Antibody variants against a TerB family tellurite resistance protein

Our target was a TerB family tellurite resistance protein from Bacteroidota: MRDRKEILKDIILINGDLSLLEKELSPYSWDVEESLIVLKGIDFVTLFKKSIEDKVTFESLVKWANLIECRDDIDFETDVLQEYIFEIANPEINGELTRERVNEIILDLEMKIERTE

The starting antibody Fv, with VH and VL each numbered sequentially, was: VH: EVQLVQSGAEVKKPGSSVKVSCKASGGTFSGFAFSWVRQAPGQGLEWMGVIVLISGFTDYAQKFQGRVTITADESTSTAYMELSSLRSEDTAVYYCARTIVTKKGTLIAYWGQGTLVTVSS VL: NFMLTQPHSVSESPGKTVTISCTRSSGSFGDVGVQWYQQRPGSAPTTVIYRNDQRHSGVPDRFSGSIDSSSNSASLTISGLKTEDEADYYCQSSESGSFSAVFGGGTKLTVL

Computed backbone of the complex, before any changes:
Amino acid sequence: MRDRKEILKDIILINGDLSLLEKELSPYSWDVEESLIVLKGIDFVTLFKKSIEDKVTFESLVKWANLIECRDDIDFETDVLQEYIFEIANPEINGELTRERVNEIILDLEMKIERTE
Amino acid sequence: EVQLVQSGAEVKKPGSSVKVSCKASGGTFSGFAFSWVRQAPGQGLEWMGVIVLISGFTDYAQKFQGRVTITADESTSTAYMELSSLRSEDTAVYYCARTIVTKKGTLIAYWGQGTLVTVSS
Amino acid sequence: NFMLTQPHSVSESPGKTVTISCTRSSGSFGDVGVQWYQQRPGSAPTTVIYRNDQRHSGVPDRFSGSIDSSSNSASLTISGLKTEDEADYYCQSSESGSFSAVFGGGTKLTVL
Repeated sequence: MRDRKEILKDIILINGDLSLLEKELSPYSWDVEESLIVLKGIDFVTLFKKSIEDKVTFESLVKWANLIECRDDIDFETDVLQEYIFEIANPEINGELTRERVNEIILDLEMKIERTE
Repeated sequence: EVQLVQSGAEVKKPGSSVKVSCKASGGTFSGFAFSWVRQAPGQGLEWMGVIVLISGFTDYAQKFQGRVTITADESTSTAYMELSSLRSEDTAVYYCARTIVTKKGTLIAYWGQGTLVTVSS
Repeated sequence: NFMLTQPHSVSESPGKTVTISCTRSSGSFGDVGVQWYQQRPGSAPTTVIYRNDQRHSGVPDRFSGSIDSSSNSASLTISGLKTEDEADYYCQSSESGSFSAVFGGGTKLTVL
């Protein structure tokens, strides 16, 4: 049984089948007192570039966003990442994801990363 | 477009149980969370609990802990709420609700049409 | 835990503007947000505003939401009132990281 943090790192970048990764995570308690890992802007950009390269489907991005949106063991580096997760996870309210929108998000996050000191 | 269709009205005796169904259609499947909210005649909205489908996680309001069970069948996109040891005070319209749960809080995106449950002797 | 307090009723004439308040007893709206639901007589609720000020699909732009951090209150504002706006309105919020939804007592809007 792999360490929980290692499974979460693979989920963050979709390094494997999300369904299998979710099942592997199932022995661990949903609630924790503090987060174990932080989703960073660079992780988000890395993953979304995979989707532009057709290595990850938009359906997988939606599933990914839903897996991480409400978990206590994953924190988000910035509020803007949390807003993008909400957008992607909930197409019923926010609309379906498009390549144009994915590119807009990548550009926005890259600019924000460059401006950080 | 997401639609939530609930099972029909029920008349129950005190001490019995009721199980209400809520079938979701037209939306994504494994990303859904569903709450159950009830409304007694002339009263406000009262949250009963939630199920998060992707994990099977459930959470219940303290008032209903031990009497309510929320389940789901992902293959049919159907959520269920069972309330046991019914009392006359449980007479209400029961709503299922497509719920979005985030780190900052919970919101309801879509509501079912409601199921009237009447508890009388 | 916390409570949300709404006025029992408000009324206003067609074409005018009404504001329905929702006061939170503890914790900040800024940390979690507020939702607003409309329930017409005999009908299920529908979502009007989510996350303070976002209009749900199909909701006219004459409906707006806001929060006021200094009074720890939220407001639903309806301009250009129409008779079809006559309904009960519920605010809802939660505690951070909570799956629960806490509702206000509801406000009956009468359009005279």

All structures and outcomes here were predicted rather than measured, and real binding may differ.

The first trial swapped Y to N at position 110 of VH, in CDR-H3. The tyrosine lay against target E92 and hydrogen bonded to its backbone. With asparagine, the modelled complex appeared far less stable than the start, which remained the current lead. No reliable binding pose emerged, so we can only infer that the tyrosine's bulk and reach mattered.

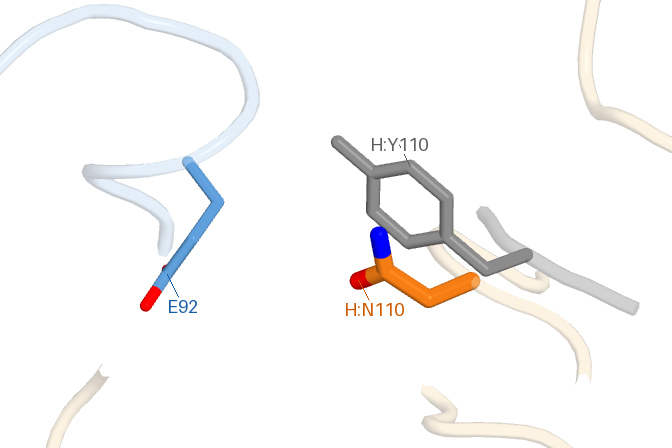
VH Y to N at position 110, with the old side chain gray, the new one orange and target E92 blue. Each close-up shows one of several predicted models, with close polar atoms joined by dashes; a bond that most other predictions lack is treated as absent in the text.

Next came T to Q at position 28 of VH, in CDR-H1, where threonine grazed target E92. The variant ranked about level with the current lead for predicted binding and was not kept. Glutamine only brushed target E59 and V62, suggesting a peripheral position.

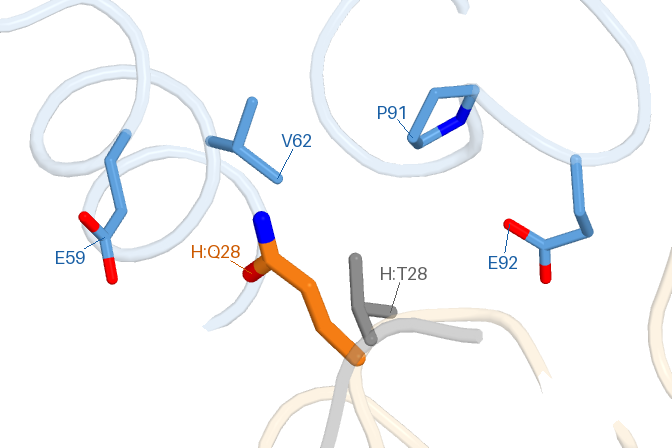
VH T to Q at position 28, with target E59, V62, P91 and E92.

In CDR-H2, a trial swapped V to L at position 52 of VH. Valine had no consistent contact with the target. The antibody was predicted to bind more strongly and became the current lead. Leucine reached target W30, its extra carbon probably closing a hydrophobic gap.

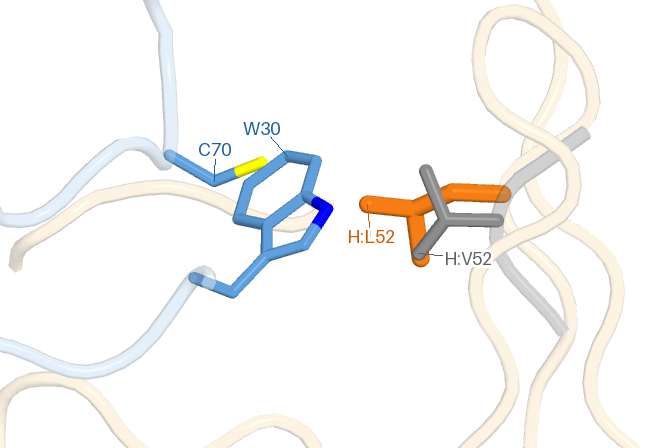
VH V to L at position 52, with target W30 and C70.

That leucine beside target W30 was then replaced, L to F at position 52 of VH. The modelled complex appeared less stable, so leucine stayed. Phenylalanine met target C70 instead, while VH I54 lost target L67 and VH K104 lost a salt bridge to target D79. The rigid ring may have been too bulky here.

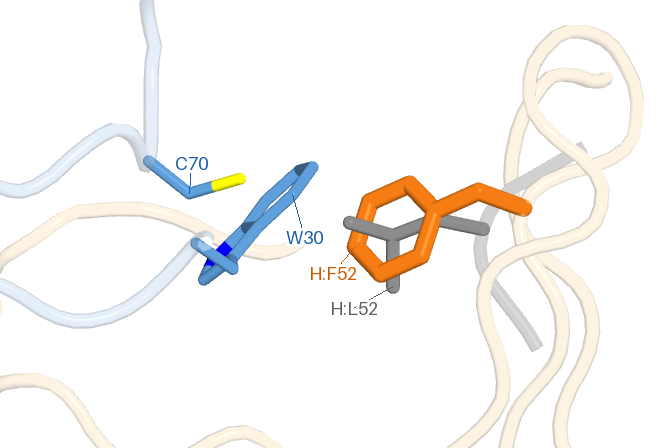
VH L to F at position 52, with target W30 and C70.

Back in CDR-H3, V to S at position 101 of VH replaced a valine resting on target C70. This ranked below the current lead for predicted binding and was dropped. Serine merely skimmed target E69 and C70, and the VH K104 salt bridge disappeared. A small polar side chain probably covered the fairly nonpolar cysteine less well.

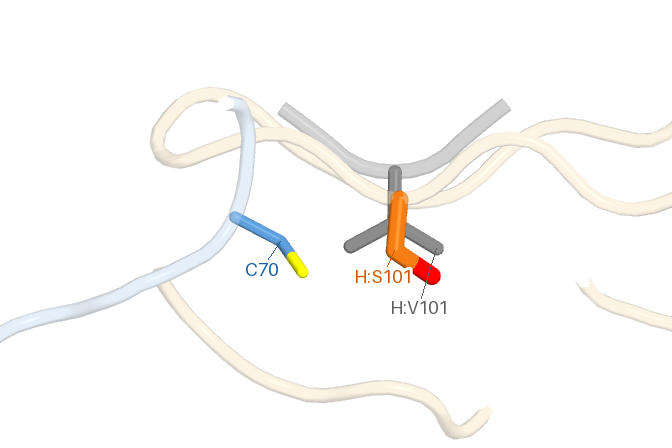
VH V to S at position 101, with target C70.

Nearby came K to T at position 103 of VH. The lysine touched target F76, its side chain hydrogen bonded to the backbone of target R71 and I74, and its main chain bonded to that of target E69. Binding was predicted to be far weaker, and lysine stayed. The variant could not be placed reliably on the target. Threonine was presumably too short to reach the carbonyls that lysine's charged tip had engaged.

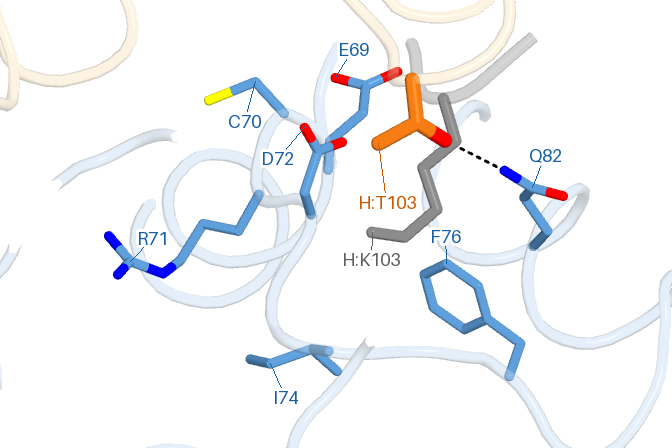
VH K to T at position 103, with target residues including E69, R71, I74 and F76.

The next trial swapped S to Y at position 55 of VH, in CDR-H2, where serine made only glancing contact with target E22 and W30. The modelled complex appeared far more stable, and this became the current lead. Tyrosine nestled among target E22, W30, L67 and R71, hydrogen bonding to R71 and the L67 backbone. Its ring likely filled vacant space while its hydroxyl found polar partners.

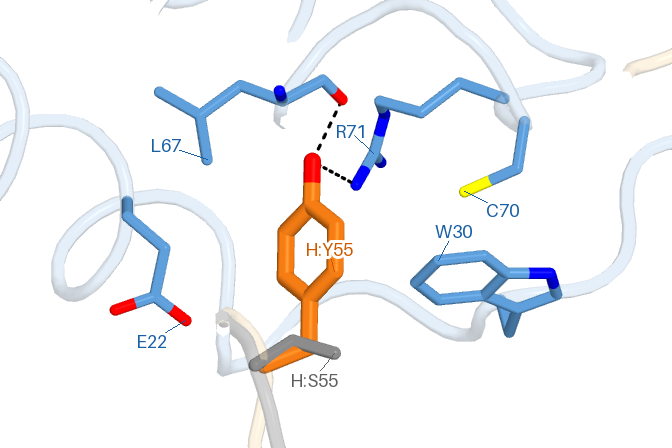
VH S to Y at position 55, with target E22, W30, L67, C70 and R71.

Two VH swaps then came together, I to V at position 54 and Y to S at position 55. The isoleucine touched target N66 and L67, beside the tyrosine's niche. The pair ranked far below the current lead for predicted binding and was discarded. Valine kept isoleucine's partners, but serine retained only target E22. Given the preceding trial, losing tyrosine probably explained much of the drop.

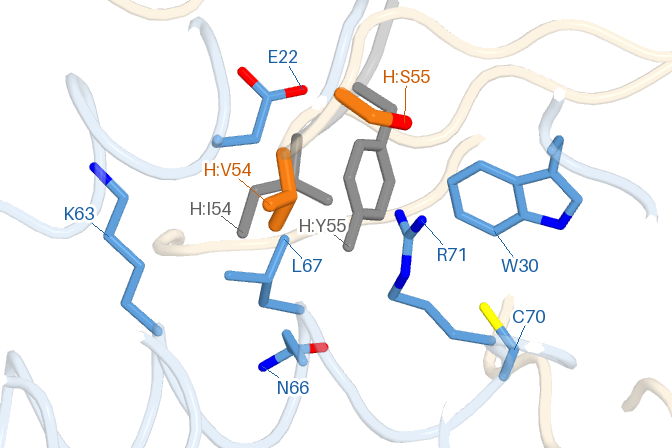
VH I to V at position 54 and Y to S at position 55, with target residues including E22, W30, N66, L67 and R71.

In CDR-L3, F to M at position 99 of VL replaced a ring that only grazed target W30. The antibody was expected to bind more strongly, and the swap was carried forward. Methionine settled against that tryptophan, perhaps because a flexible chain fitted more easily. Elsewhere, VH K103 traded its bond to the target R71 backbone for a salt bridge with target D75.

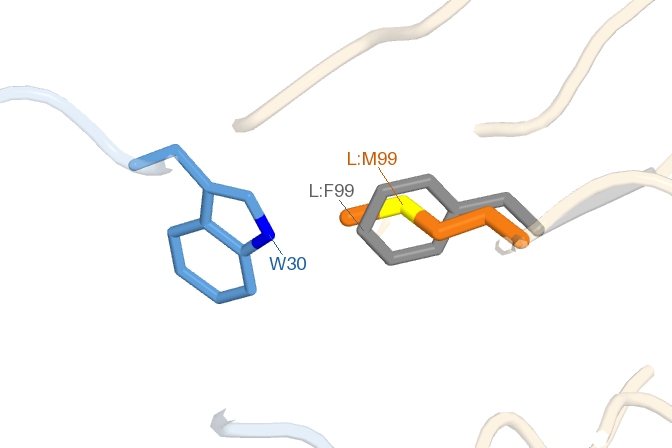
VL F to M at position 99, with target W30.

Another VL trial combined Y to N at position 50, in the framework, with G to N at position 97, in CDR-L3. The tyrosine lay against target F86 and I93, and the glycine brushed target D72. The modelled complex appeared far less stable, and neither swap was kept. VL N50 scarcely reached target F86, while VL N97 stayed marginal. Lost hydrophobic packing was a plausible cause, though neither swap was tested alone.

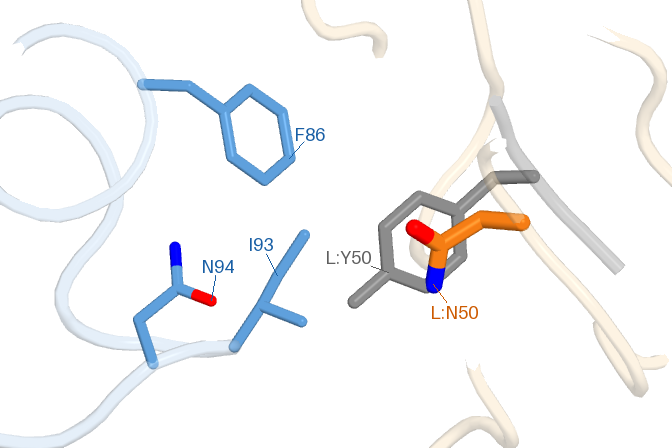
VL Y to N at position 50, with target F86, I93 and N94.

In VH, Y to S at position 55 was paired with F to R at position 57. Both rings touched target W30, and the tyrosine also held its hydrogen bonds. Against the current lead, this ranked far lower for predicted binding and was set aside. Arginine still met target W30, but serine lost the bonds and most of the packing. The missing tyrosine could account for this, leaving arginine's effect unclear.

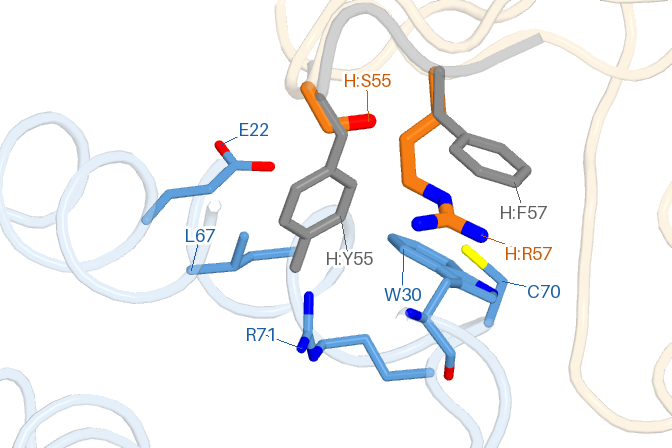
VH Y to S at position 55 and F to R at position 57, with target E22, W30, L67, C70 and R71.

Then came V to Y at position 32 of VL, a CDR-L1 site without lasting target contact. The antibody was predicted to bind about as strongly, and valine stayed. Tyrosine found no steady partner either, probably lying outside the interface.

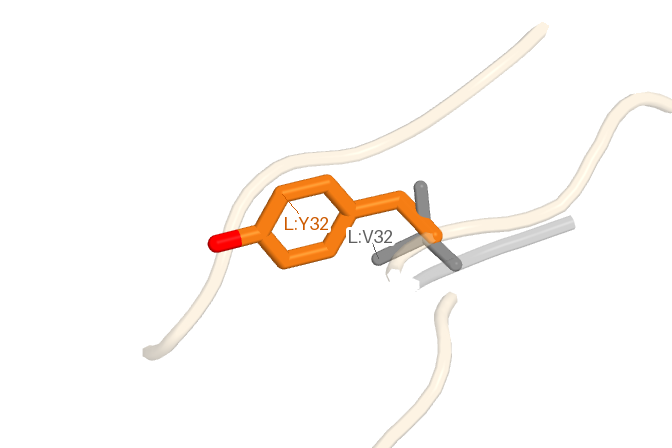
VL V to Y at position 32, with no target residue near enough to draw.

A trial across both chains swapped F to P at position 57 of VH and Y to N at position 50 of VL. The phenylalanine had touched target W30, and the tyrosine target F86 and I93. The modelled complex appeared far less stable, so the current lead stood. Proline still met target W30, but VH Y55 lost that residue and its bond to the target L67 backbone. Asparagine only skimmed target I93. A distorted CDR-H2, lost VL packing or both could have been responsible.

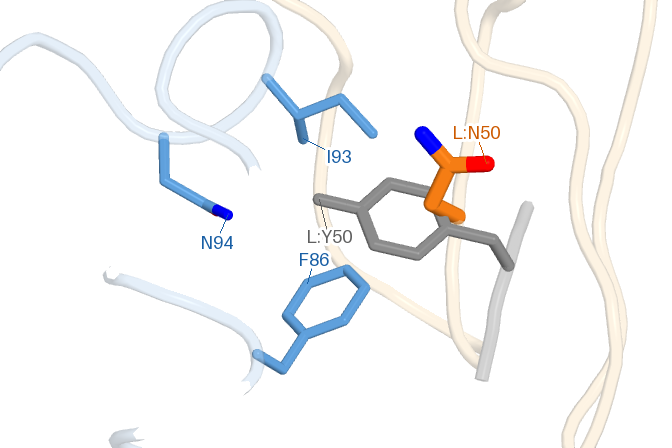
VL Y to N at position 50, with target F86, I93 and N94.

In CDR-L2, R to G at position 51 of VL replaced an arginine that hydrogen bonded to target Q82 and leaned on target F86. The variant ranked lower for predicted binding and was dropped. Glycine made no steady contact, suggesting that a long side chain was needed to reach this helix.

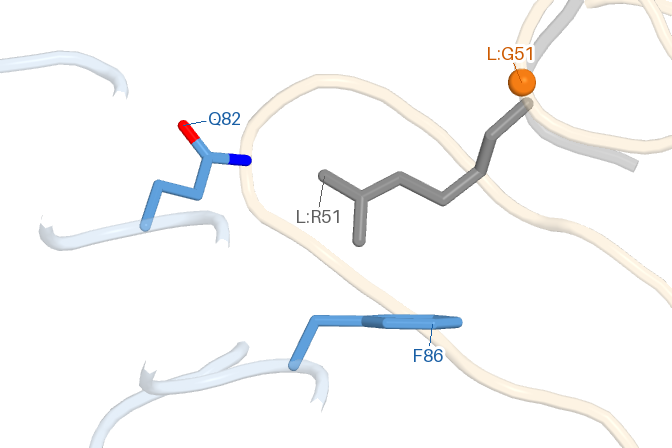
VL R to G at position 51, with target Q82 and F86.

Next was Y to E at position 55 of VH, where tyrosine sat among target E22, W30, L67, C70 and R71. Binding was expected to be far weaker, and tyrosine stayed. Glutamate still touched target W30 but lost the hydrogen bonds and brought its negative charge near target E22. Repulsion likely compounded the loss of the ring.

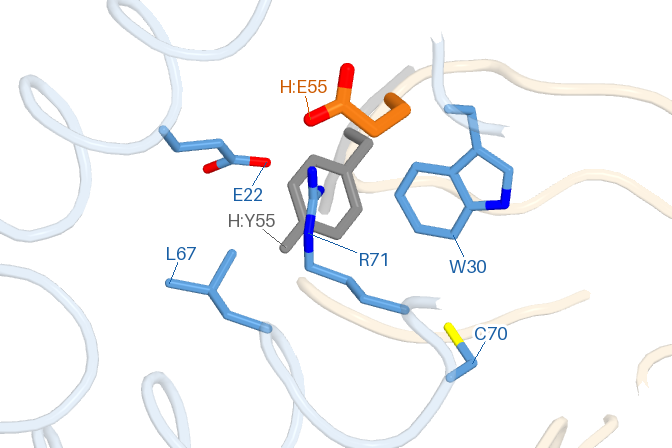
VH Y to E at position 55, with target E22, W30, L67, C70 and R71.

Another VH pair was G to L at position 31, in CDR-H1, and A to V at position 109, in CDR-H3. Glycine grazed target N66, and alanine touched target I93. The modelled complex appeared more stable, and both swaps entered the current lead. Leucine lay along target K63 and N66, while valine kept target I93, now joined by VH Y110. Either larger side chain may have helped by burying more surface.

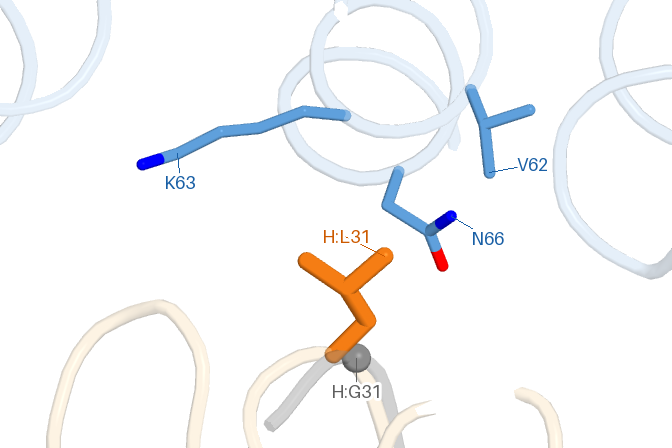
VH G to L at position 31, with target V62, K63 and N66.

Also in VH, Y to F at position 55 came with R to N at position 98, in CDR-H3. The tyrosine hydrogen bonded to target L67 and R71, while the arginine bonded to target N90 and formed a salt bridge with target E92. This ranked below the current lead for predicted binding and was not kept. Phenylalanine preserved most of the packing without the hydrogen bonds, and asparagine hardly reached target E92. Polar losses at either site could explain the result.

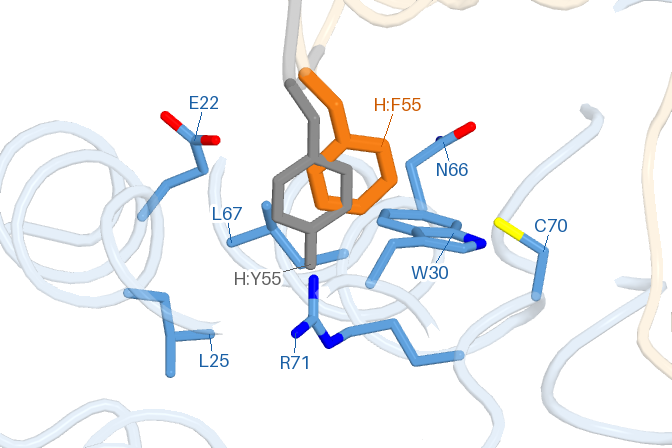
VH Y to F at position 55, with target residues including E22, W30, L67 and R71.

The best design overall carried VH L31, L52, Y55 and V109 with VL M99, and ranked far above the start for predicted binding, with a confidently modelled interface.

Its sequence was: VH: EVQLVQSGAEVKKPGSSVKVSCKASGGTFSLFAFSWVRQAPGQGLEWMGVILLIYGFTDYAQKFQGRVTITADESTSTAYMELSSLRSEDTAVYYCARTIVTKKGTLIVYWGQGTLVTVSS VL: NFMLTQPHSVSESPGKTVTISCTRSSGSFGDVGVQWYQQRPGSAPTTVIYRNDQRHSGVPDRFSGSIDSSSNSASLTISGLKTEDEADYYCQSSESGSMSAVFGGGTKLTVL

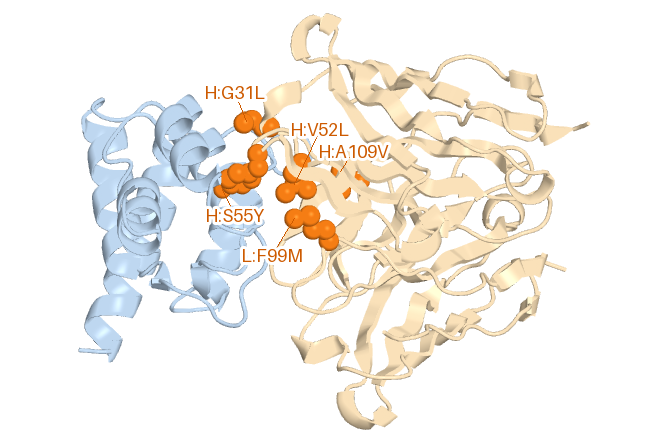
The whole complex, with the target pale blue, the antibody pale orange and side chains that differ from the start as orange spheres.

So what did this target want? Around target W30, L67 and C70, the predictions favored well-fitted hydrophobic side chains: leucine at VH 52, valine at VH 101, methionine at VL 99 and especially tyrosine at VH 55, which offered both packing and hydrogen bonds. Around target F86, E92 and I93, they favored tyrosine at VH 110 and arginine at VL 51. Near target I74 and D75, they favored the long, positive lysine at VH 103. Support for VL Y50 and for VH R98, L31 and V109 came only from paired swaps.

The predictions argued against shortening those anchoring side chains, or placing negative charge beside target E22. Nor did they reward bulk alone, since phenylalanine trailed leucine at VH 52 and methionine at VL 99. They favored side chains that reached the target and suited its local shape and charge.